# Substitutions in a helical minibinder against a PPPDE domain-containing protein

Exposed loops pose a mixed chemical problem: their nonpolar side chains favor burial, while their backbone groups need hydrogen bonds from water or a partner. The site studied here, on a PPPDE domain-containing protein from Exophiala dermatitidis, was made largely of such loops and neighboring strands. All structures and binding outcomes below were computed, not measured.

Target sequence: MATYTVYIVSYTSIPIFHEGIYIEEKAGKGWLYHIIGGHGPGWQYEMKQRNNIENSKQYHDKYVQGKIAQTDFQKVDQVCRTIRMPQNEYRAGVSFQRDCRHWVREALTELENRGYFRRER

Starting 63-residue binder: DYEEGYNFMSKEERKVLKAFKKAAKKNPKAMKKLERMQRKARNEAERKEIMRFMRKVVKEAKQ

In silico complex, binder last:
């Protein structure tokens, strides 16, 4: 069965690094699934094709997470759209902000729970 | 290529990052400290601290 490699990709950003899910079809070609914006302007989900991600000015690194079957690849966008956007939260008087990194991990967990994403290690 | 499509920061944040990178050429430990702060930050206060640190490094480099 043909599979694609699933990564978390990170980009240099402030105040924190930006992260997304990158699924590589072949060397130098893949798709980025991430949220952009922030708590102020509001978060938006974006899926886009990204070639040669290592050449981006803000690229920091990528981290192998596992595999997805080519036949399940189209499910990634559907699942990502179901993941709740981060909200400002307070718990016991402490501010807690979910951001793009939490969204990434929640999306990968949901993909795994639905049987589309096979996590490695 | 989607270089212009990777705008994860506000205009102000991009200006701060650009200035910080220039300043960090004279202060290489500043980049390592930024990376440590970013890995640890979990709330808004810690994120504001990151911005304060970066602005301080930029200000000192202009002296």
């Amino acid at each position: 069965m043909a599979t694609y490699t699933v990564y978390i990709v990170s980009y240099t950003s402030i105040p924190i690094f930006h992260e997304g899910i990158y699924i590589e079809e072949k060397a130098g070609k893949g798709w980025l699934y991430h949220i952009i914006g922030g708590h102020g302007p509001g978060w938006q989900y974006e899926m886009k094709q990204r070639n040669n991600i290592e050449n981006s000015k803000q690229y920091h690194d990528k981290y192998v997470q596992g595999k997805i079957a080519q036949t399940d690849f189209q499910k990634v966008d559907q699942v990502c759209r179901t993941i709740r956007m981060p909200q400002n939260e307070y718990r016991a008087g402490v501010s807690f902000q979910r951001d793009c990194r939490h969204w990434v991990r929640e999306a990968l967990t949901e993909l795994e729970n639905r049987g589309y994403f096979r996590r490695e290690r | 290529d989607y270089e212009e499509g990777y705008n994860f920061m506000s205009k102000e944040e991009r200006k701060v990052l650009k200035a910080f990178k220039k300043a960090a050429k004279k202060n290489p430990k500043a980049m390592k400290k930024l990376e440590r702060m970013q890995r640890k930050a979990r709330n808004e206060a810690e994120r504001k601290e990151i911005m304060r640190f970066m602005r301080k490094v930029v200000k000192e480099a202009k002296q």

Each trial was compared with the template, the best design up to that point.

## 1. Gly5Asn, Phe8Gln, Leu17Arg

These substitutions left predicted affinity about unchanged. In the starting binder, helix 1 residue Gly5 had no steady contact, Phe8 lay against target Tyr11, His18, His34, Ile36 and Gln58, and Leu17 in helix 2 met target Thr12 and Ile14. The variant could not be placed reliably, so the tie said little about these positions. The template stayed.

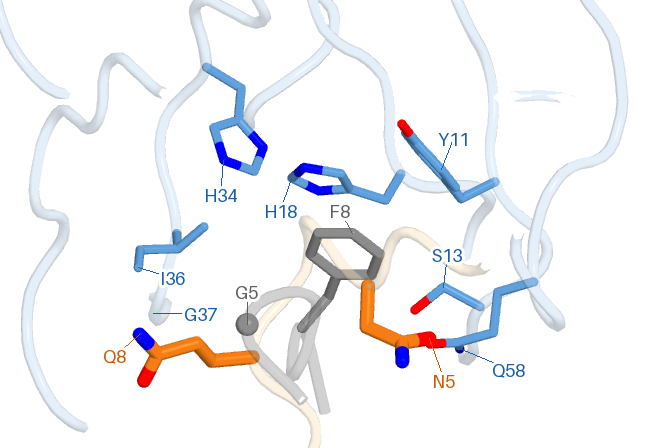
Phe8Gln and Gly5Asn overlaid on the earlier pose near target Tyr11, His18, His34 and Ile36, with old side chains gray, new ones orange and target residues blue. In every panel, a dashed line is a polar contact in that particular model; the text follows the consensus of the predictions, so the two can differ.

## 2. Ala41Tyr

With Ala41Tyr, the binder was predicted to bind far more avidly. The loop alanine had only grazed target Ile16 and Arg101, whereas tyrosine packed against Pro15, Ile16 and Phe96, probably covering nonpolar surface beyond a methyl group's reach. The pose also shifted: binder Lys21 gained a hydrogen bond to target Thr12, and binder Phe8 left target His18 and Gln58. This variant became the template.

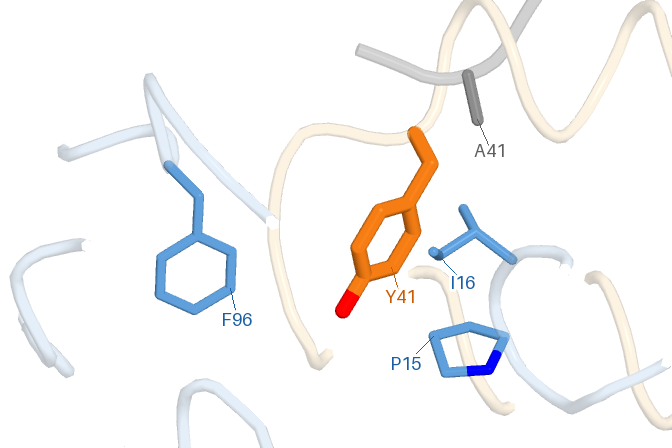
Ala41Tyr with target Pro15, Ile16 and Phe96.

## 3. Tyr41Phe

Swapping in Tyr41Phe gave an about equally good binder in the prediction. Phenylalanine kept the packing on target Pro15, Ile16 and Phe96, suggesting that the ring mattered more than the hydroxyl. The template retained tyrosine.

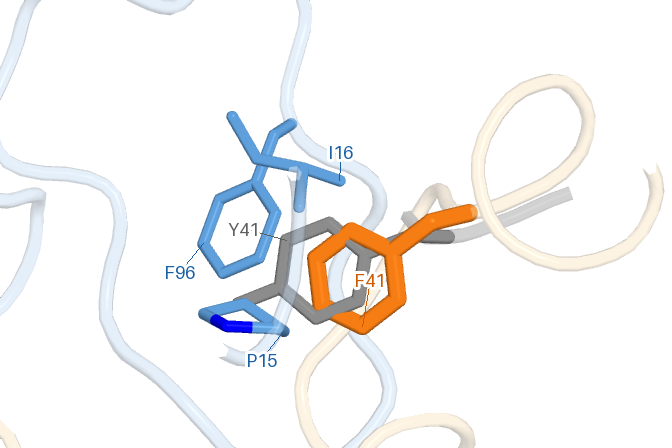
Tyr41Phe beside target Pro15, Ile16 and Phe96.

## 4. Tyr2Arg, Leu17Phe, Arg42Pro

Together, these substitutions sharply lowered predicted affinity. Binder position 2 was marginal before and after, and position 17 still touched target Thr12, Ser13 and Ile14. Loop residue Arg42 had packed on target Ser95 and shared a backbone hydrogen bond with Phe96; proline, which lacks an amide hydrogen, kept neither contact. Binder Lys21 also lost target Thr12. The trial could not apportion blame, and the set was discarded.

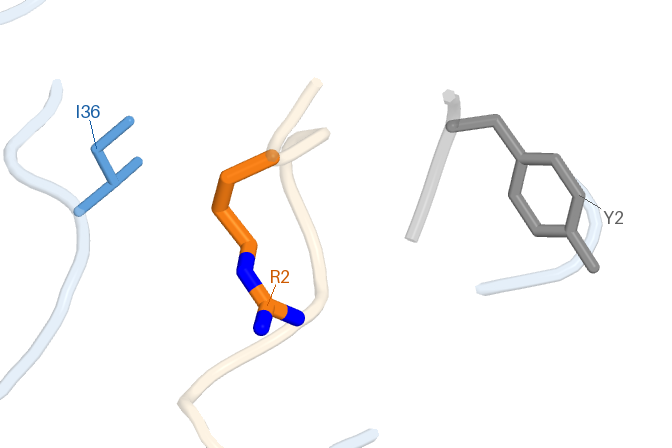
Tyr2Arg near target Ile36, with the old binder overlaid on the new pose.

## 5. Glu44Met

With Glu44Met, the binder was expected to bind much as before. In helix 4, methionine reached target Phe96 where glutamate had no steady partner, and binder Tyr6 gained target Pro15, Ile16 and Trp43. The added packing brought no clear benefit and was not carried forward.

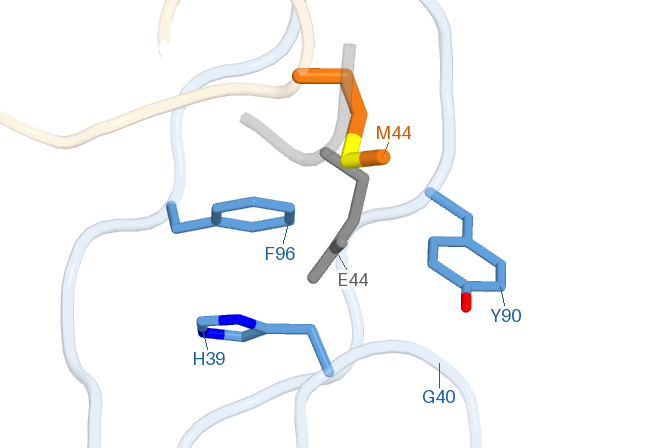
Glu44Met with target His39, Gly40, Tyr90 and Phe96.

## 6. Lys21Arg

Swapping in Lys21Arg left modelled binding about as strong. This helix 2 lysine had hydrogen-bonded to target Thr12 and the Lys57 backbone. Arginine lost the former bond but kept the latter, packing on Thr12 and Gln58. Either long, cationic donor seemed to suit the spot, and lysine stayed.

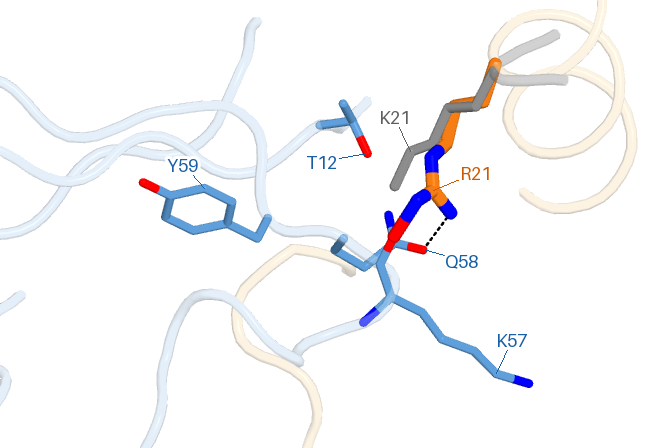
Lys21Arg among target Thr12, Lys57, Gln58 and Tyr59.

## 7. Tyr2His

Tyr2His had little effect on computed affinity. Near the binder's N-terminus, tyrosine had only brushed target Tyr11, Arg50, Ser56 and Gln58, and histidine made no lasting contact. There was apparently little to lose in this pose, and the template stood.

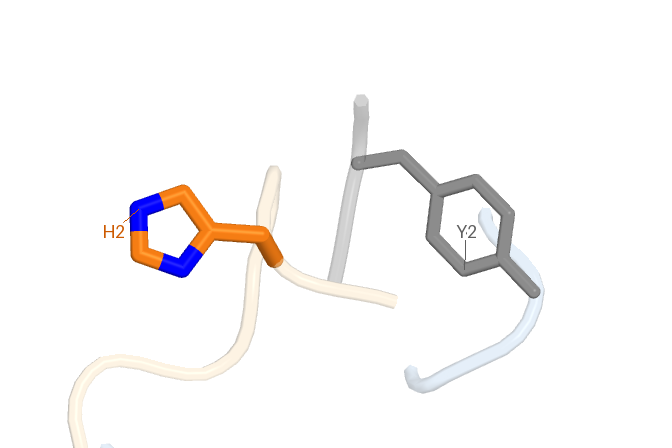
Tyr2His, with the old binder overlaid on the new pose and no target residue near enough to draw.

## 8. Gln38Phe, Tyr41Phe, Arg42Gln

With these substitutions, the binder was predicted to bind far less avidly. At position 38 in helix 3, phenylalanine still touched target Ile16 and Phe17 but lost glutamine's hydrogen bond to the Pro15 backbone. Binder residue 41 slipped from its nonpolar patch, and residue 42 lost its backbone bond to target Phe96. Tyr41Phe alone had been tolerated, which implicated the other substitutions or the combination. None was kept.

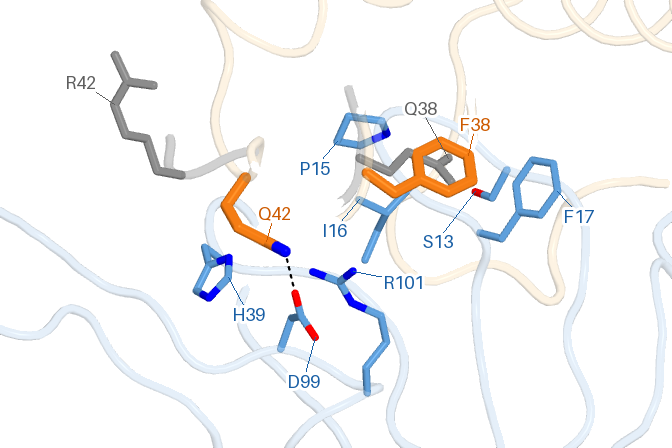
Gln38Phe and Arg42Gln near target Pro15, Ile16, Phe17 and Arg101.

## 9. Leu17Phe

Swapping in Leu17Phe alone gave a much weaker predicted binder. The ring met target Thr12, Ser13 and Ile14 as leucine had, but binder Met9 lost target Ser13, and binder Lys21 lost its Thr12 packing and Lys57 backbone bond. The rigid ring may have disturbed its neighbors' fit, which could also account for trial 4. Leucine stayed.

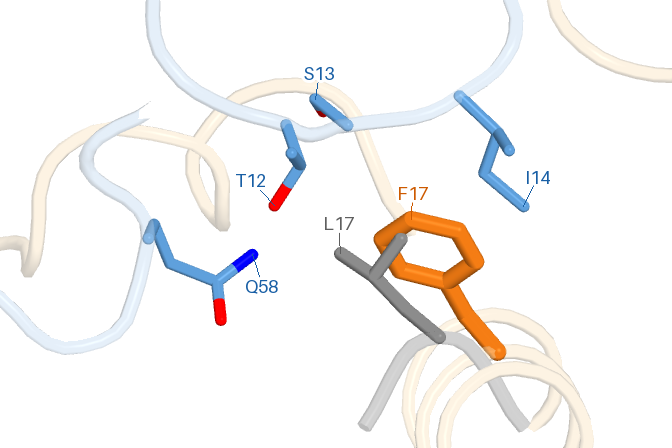
Leu17Phe with target Thr12, Ser13, Ile14 and Gln58.

## 10. Glu4Arg, Lys21Phe, Glu44Asp

This combination lowered predicted affinity. Binder Arg4 removed a like-charge approach to target Glu46, and binder Asp44 gained a hydrogen bond to target Tyr90. At position 21, however, phenylalanine packed on target Thr12 and Phe17 without lysine's hydrogen bonds. Losing that donor was a plausible cause, though not an isolated one. The template was retained.

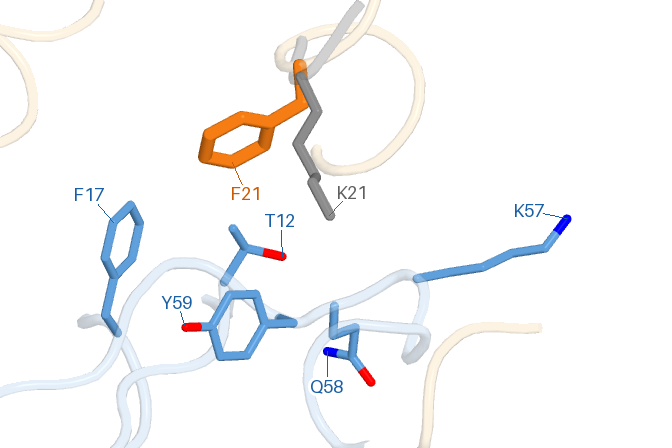
Lys21Phe near target Thr12, Phe17 and Lys57.

## 11. Glu3Ala, Glu13Lys, Asn43Val

With these changes, the binder was expected to bind less avidly. Binder position 3 lost its packing on target Gln58, while position 13 stayed on target Ile14 despite the charge reversal. Loop residue Val43 settled against target Val94 and Phe96, which asparagine had only skimmed, and binder Arg42 moved its backbone bond from target Phe96 to Gln97. No single cause stood out, and the set was dropped.

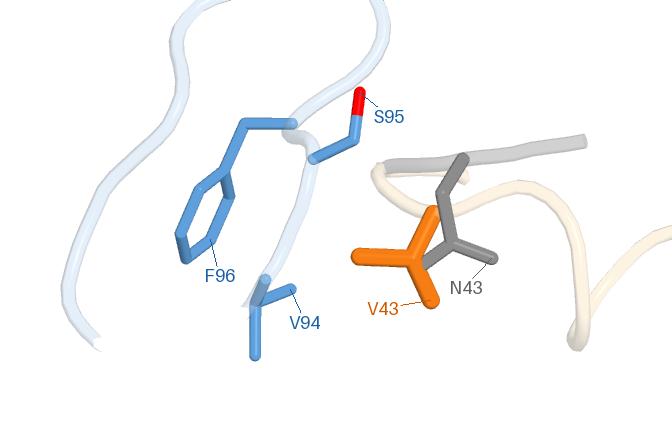
Asn43Val by target Val94, Ser95 and Phe96, with the old binder overlaid on the new pose.

## 12. Phe8Lys

Swapping in Phe8Lys produced a stronger predicted binder. Phenylalanine had by now been resting on target Gly37 and Pro41, whereas lysine had no steady contact. Binder Tyr6 and Asn7 gained hydrogen bonds to the backbone of target Gly37 and Ile14, respectively. Removing the ring perhaps let helix 1 settle differently. This became the template.

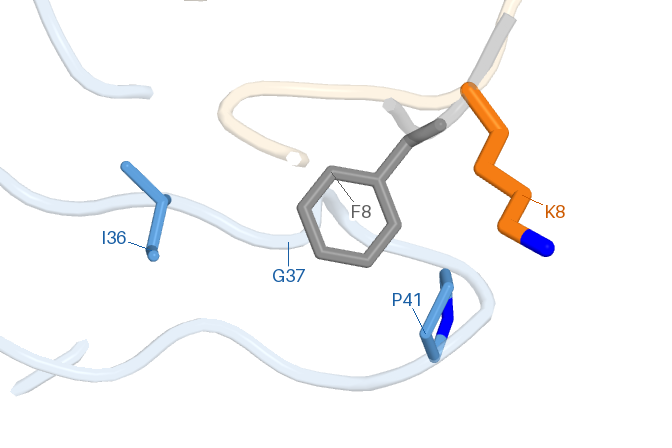
Phe8Lys near target Ile36, Gly37 and Pro41.

## 13. Met31Gln, Arg47Met, Met51Gly

These substitutions greatly reduced computed affinity. In helix 3, Met31 had packed on target Phe17 and His60, which glutamine hardly reached. In helix 4, position 47 still met target Pro15, but Gly51 gave up target Ile14. Lost nonpolar cover and glycine's poor helix propensity may both have contributed. The template stayed.

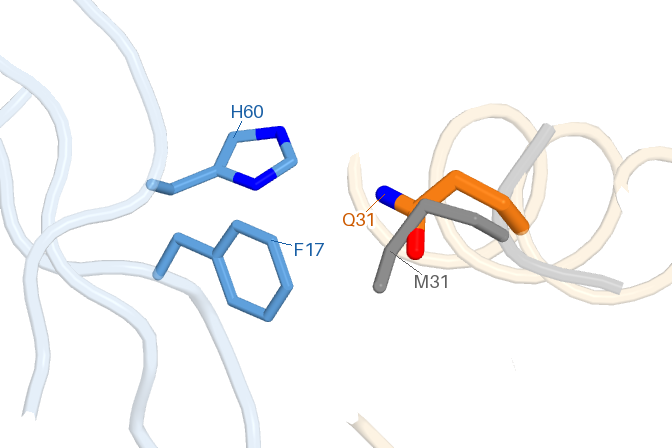
Met31Gln with target Phe17 and His60.

## 14. Leu34Phe

With Leu34Phe, the binder was predicted to bind less avidly. Both side chains packed on target Phe17 from helix 3, but binder Met31 lost its own contact with that residue. The larger ring may have crowded out its neighbor, and leucine was retained.

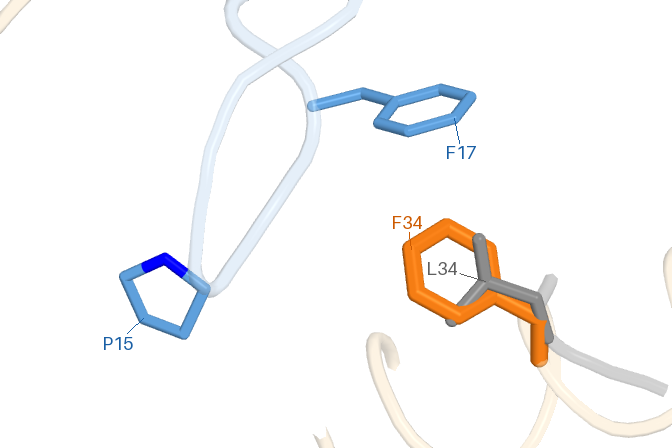
Leu34Phe beside target Pro15 and Phe17.

## 15. Ala45Ser, Glu49Asp, Met51Phe

Swapping in these helix 4 substitutions gave a stronger binder in the model. Positions 45 and 49 had no steady target contact before or after, and Phe51 only grazed target Ile14, where methionine had packed. The pose shifted, bringing binder Glu4 and Lys8 into hydrogen bonds with the target Gly37 backbone. The substituted residues' own contacts did not explain the gain. All were carried into the new template.

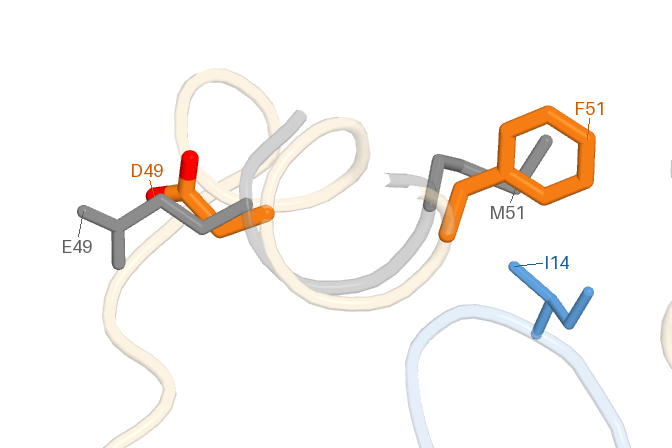
Met51Phe and Glu49Asp, drawn with target Ile14.

## 16. Leu17Phe

On this template, Leu17Phe sharply lowered predicted affinity. The ring added target Ile14 to leucine's contacts with Thr12 and Ser13, but binder Glu4 lost target Ile36 and Gly37, and binder Tyr6 lost target Gln58. As in trial 9, it seemed to unsettle contacts elsewhere, and it was not kept.

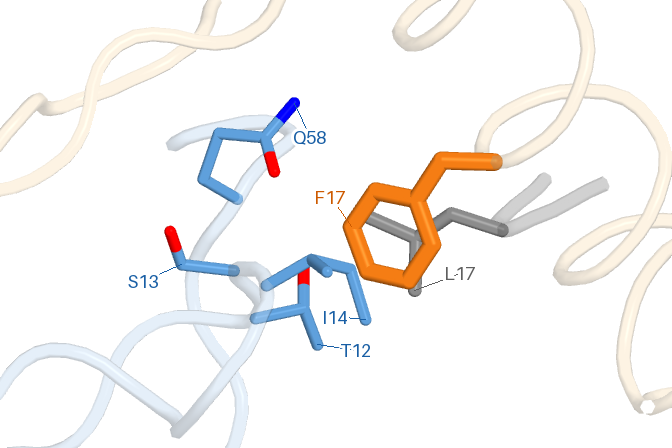
Leu17Phe against target Thr12, Ser13, Ile14 and Gln58.

## What this target wants from a binder

The best design came from trial 15 and carried Phe8Lys, Ala41Tyr, Ala45Ser, Glu49Asp and Met51Phe. Its interface was modelled confidently, and its predicted binding far exceeded that of the start.

Final binder: DYEEGYNKMSKEERKVLKAFKKAAKKNPKAMKKLERMQRKYRNESERKDIFRFMRKVVKEAKQ

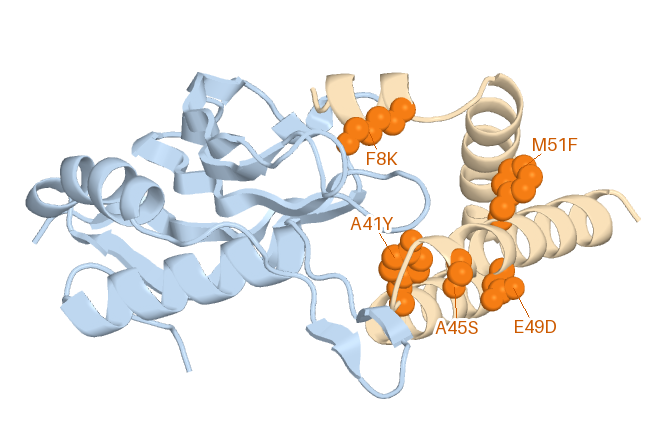
The final complex, with the target pale blue, the binder pale orange and side chains that differ from the start as orange spheres.

The predictions favored covering the target loop from Thr12 to Phe17. The clearest gain came from an aromatic ring at binder position 41, over target Pro15 and Ile16; tyrosine and phenylalanine served about equally. Leucine was preferred to phenylalanine at binder positions 17 and 34, with Met31 sharing the cover of target Phe17.

Around this packing, the favored designs kept polar partners for the target backbone: lysine or arginine at binder position 21 for Lys57, glutamine at 38 for Pro15, and the loop around Arg42 alongside target Ser95 to Gln97. Lysine was preferred to phenylalanine at binder position 8, near target Gly37.

The predictions argued most firmly against phenylalanine at binder position 17, and also against it at 34. Phenylalanine at 21 or 38, proline at 42, glutamine at 31 and glycine at 51 were suspect, but were tested only in combinations. Added packing helped only in some places, and often came at the expense of contacts elsewhere.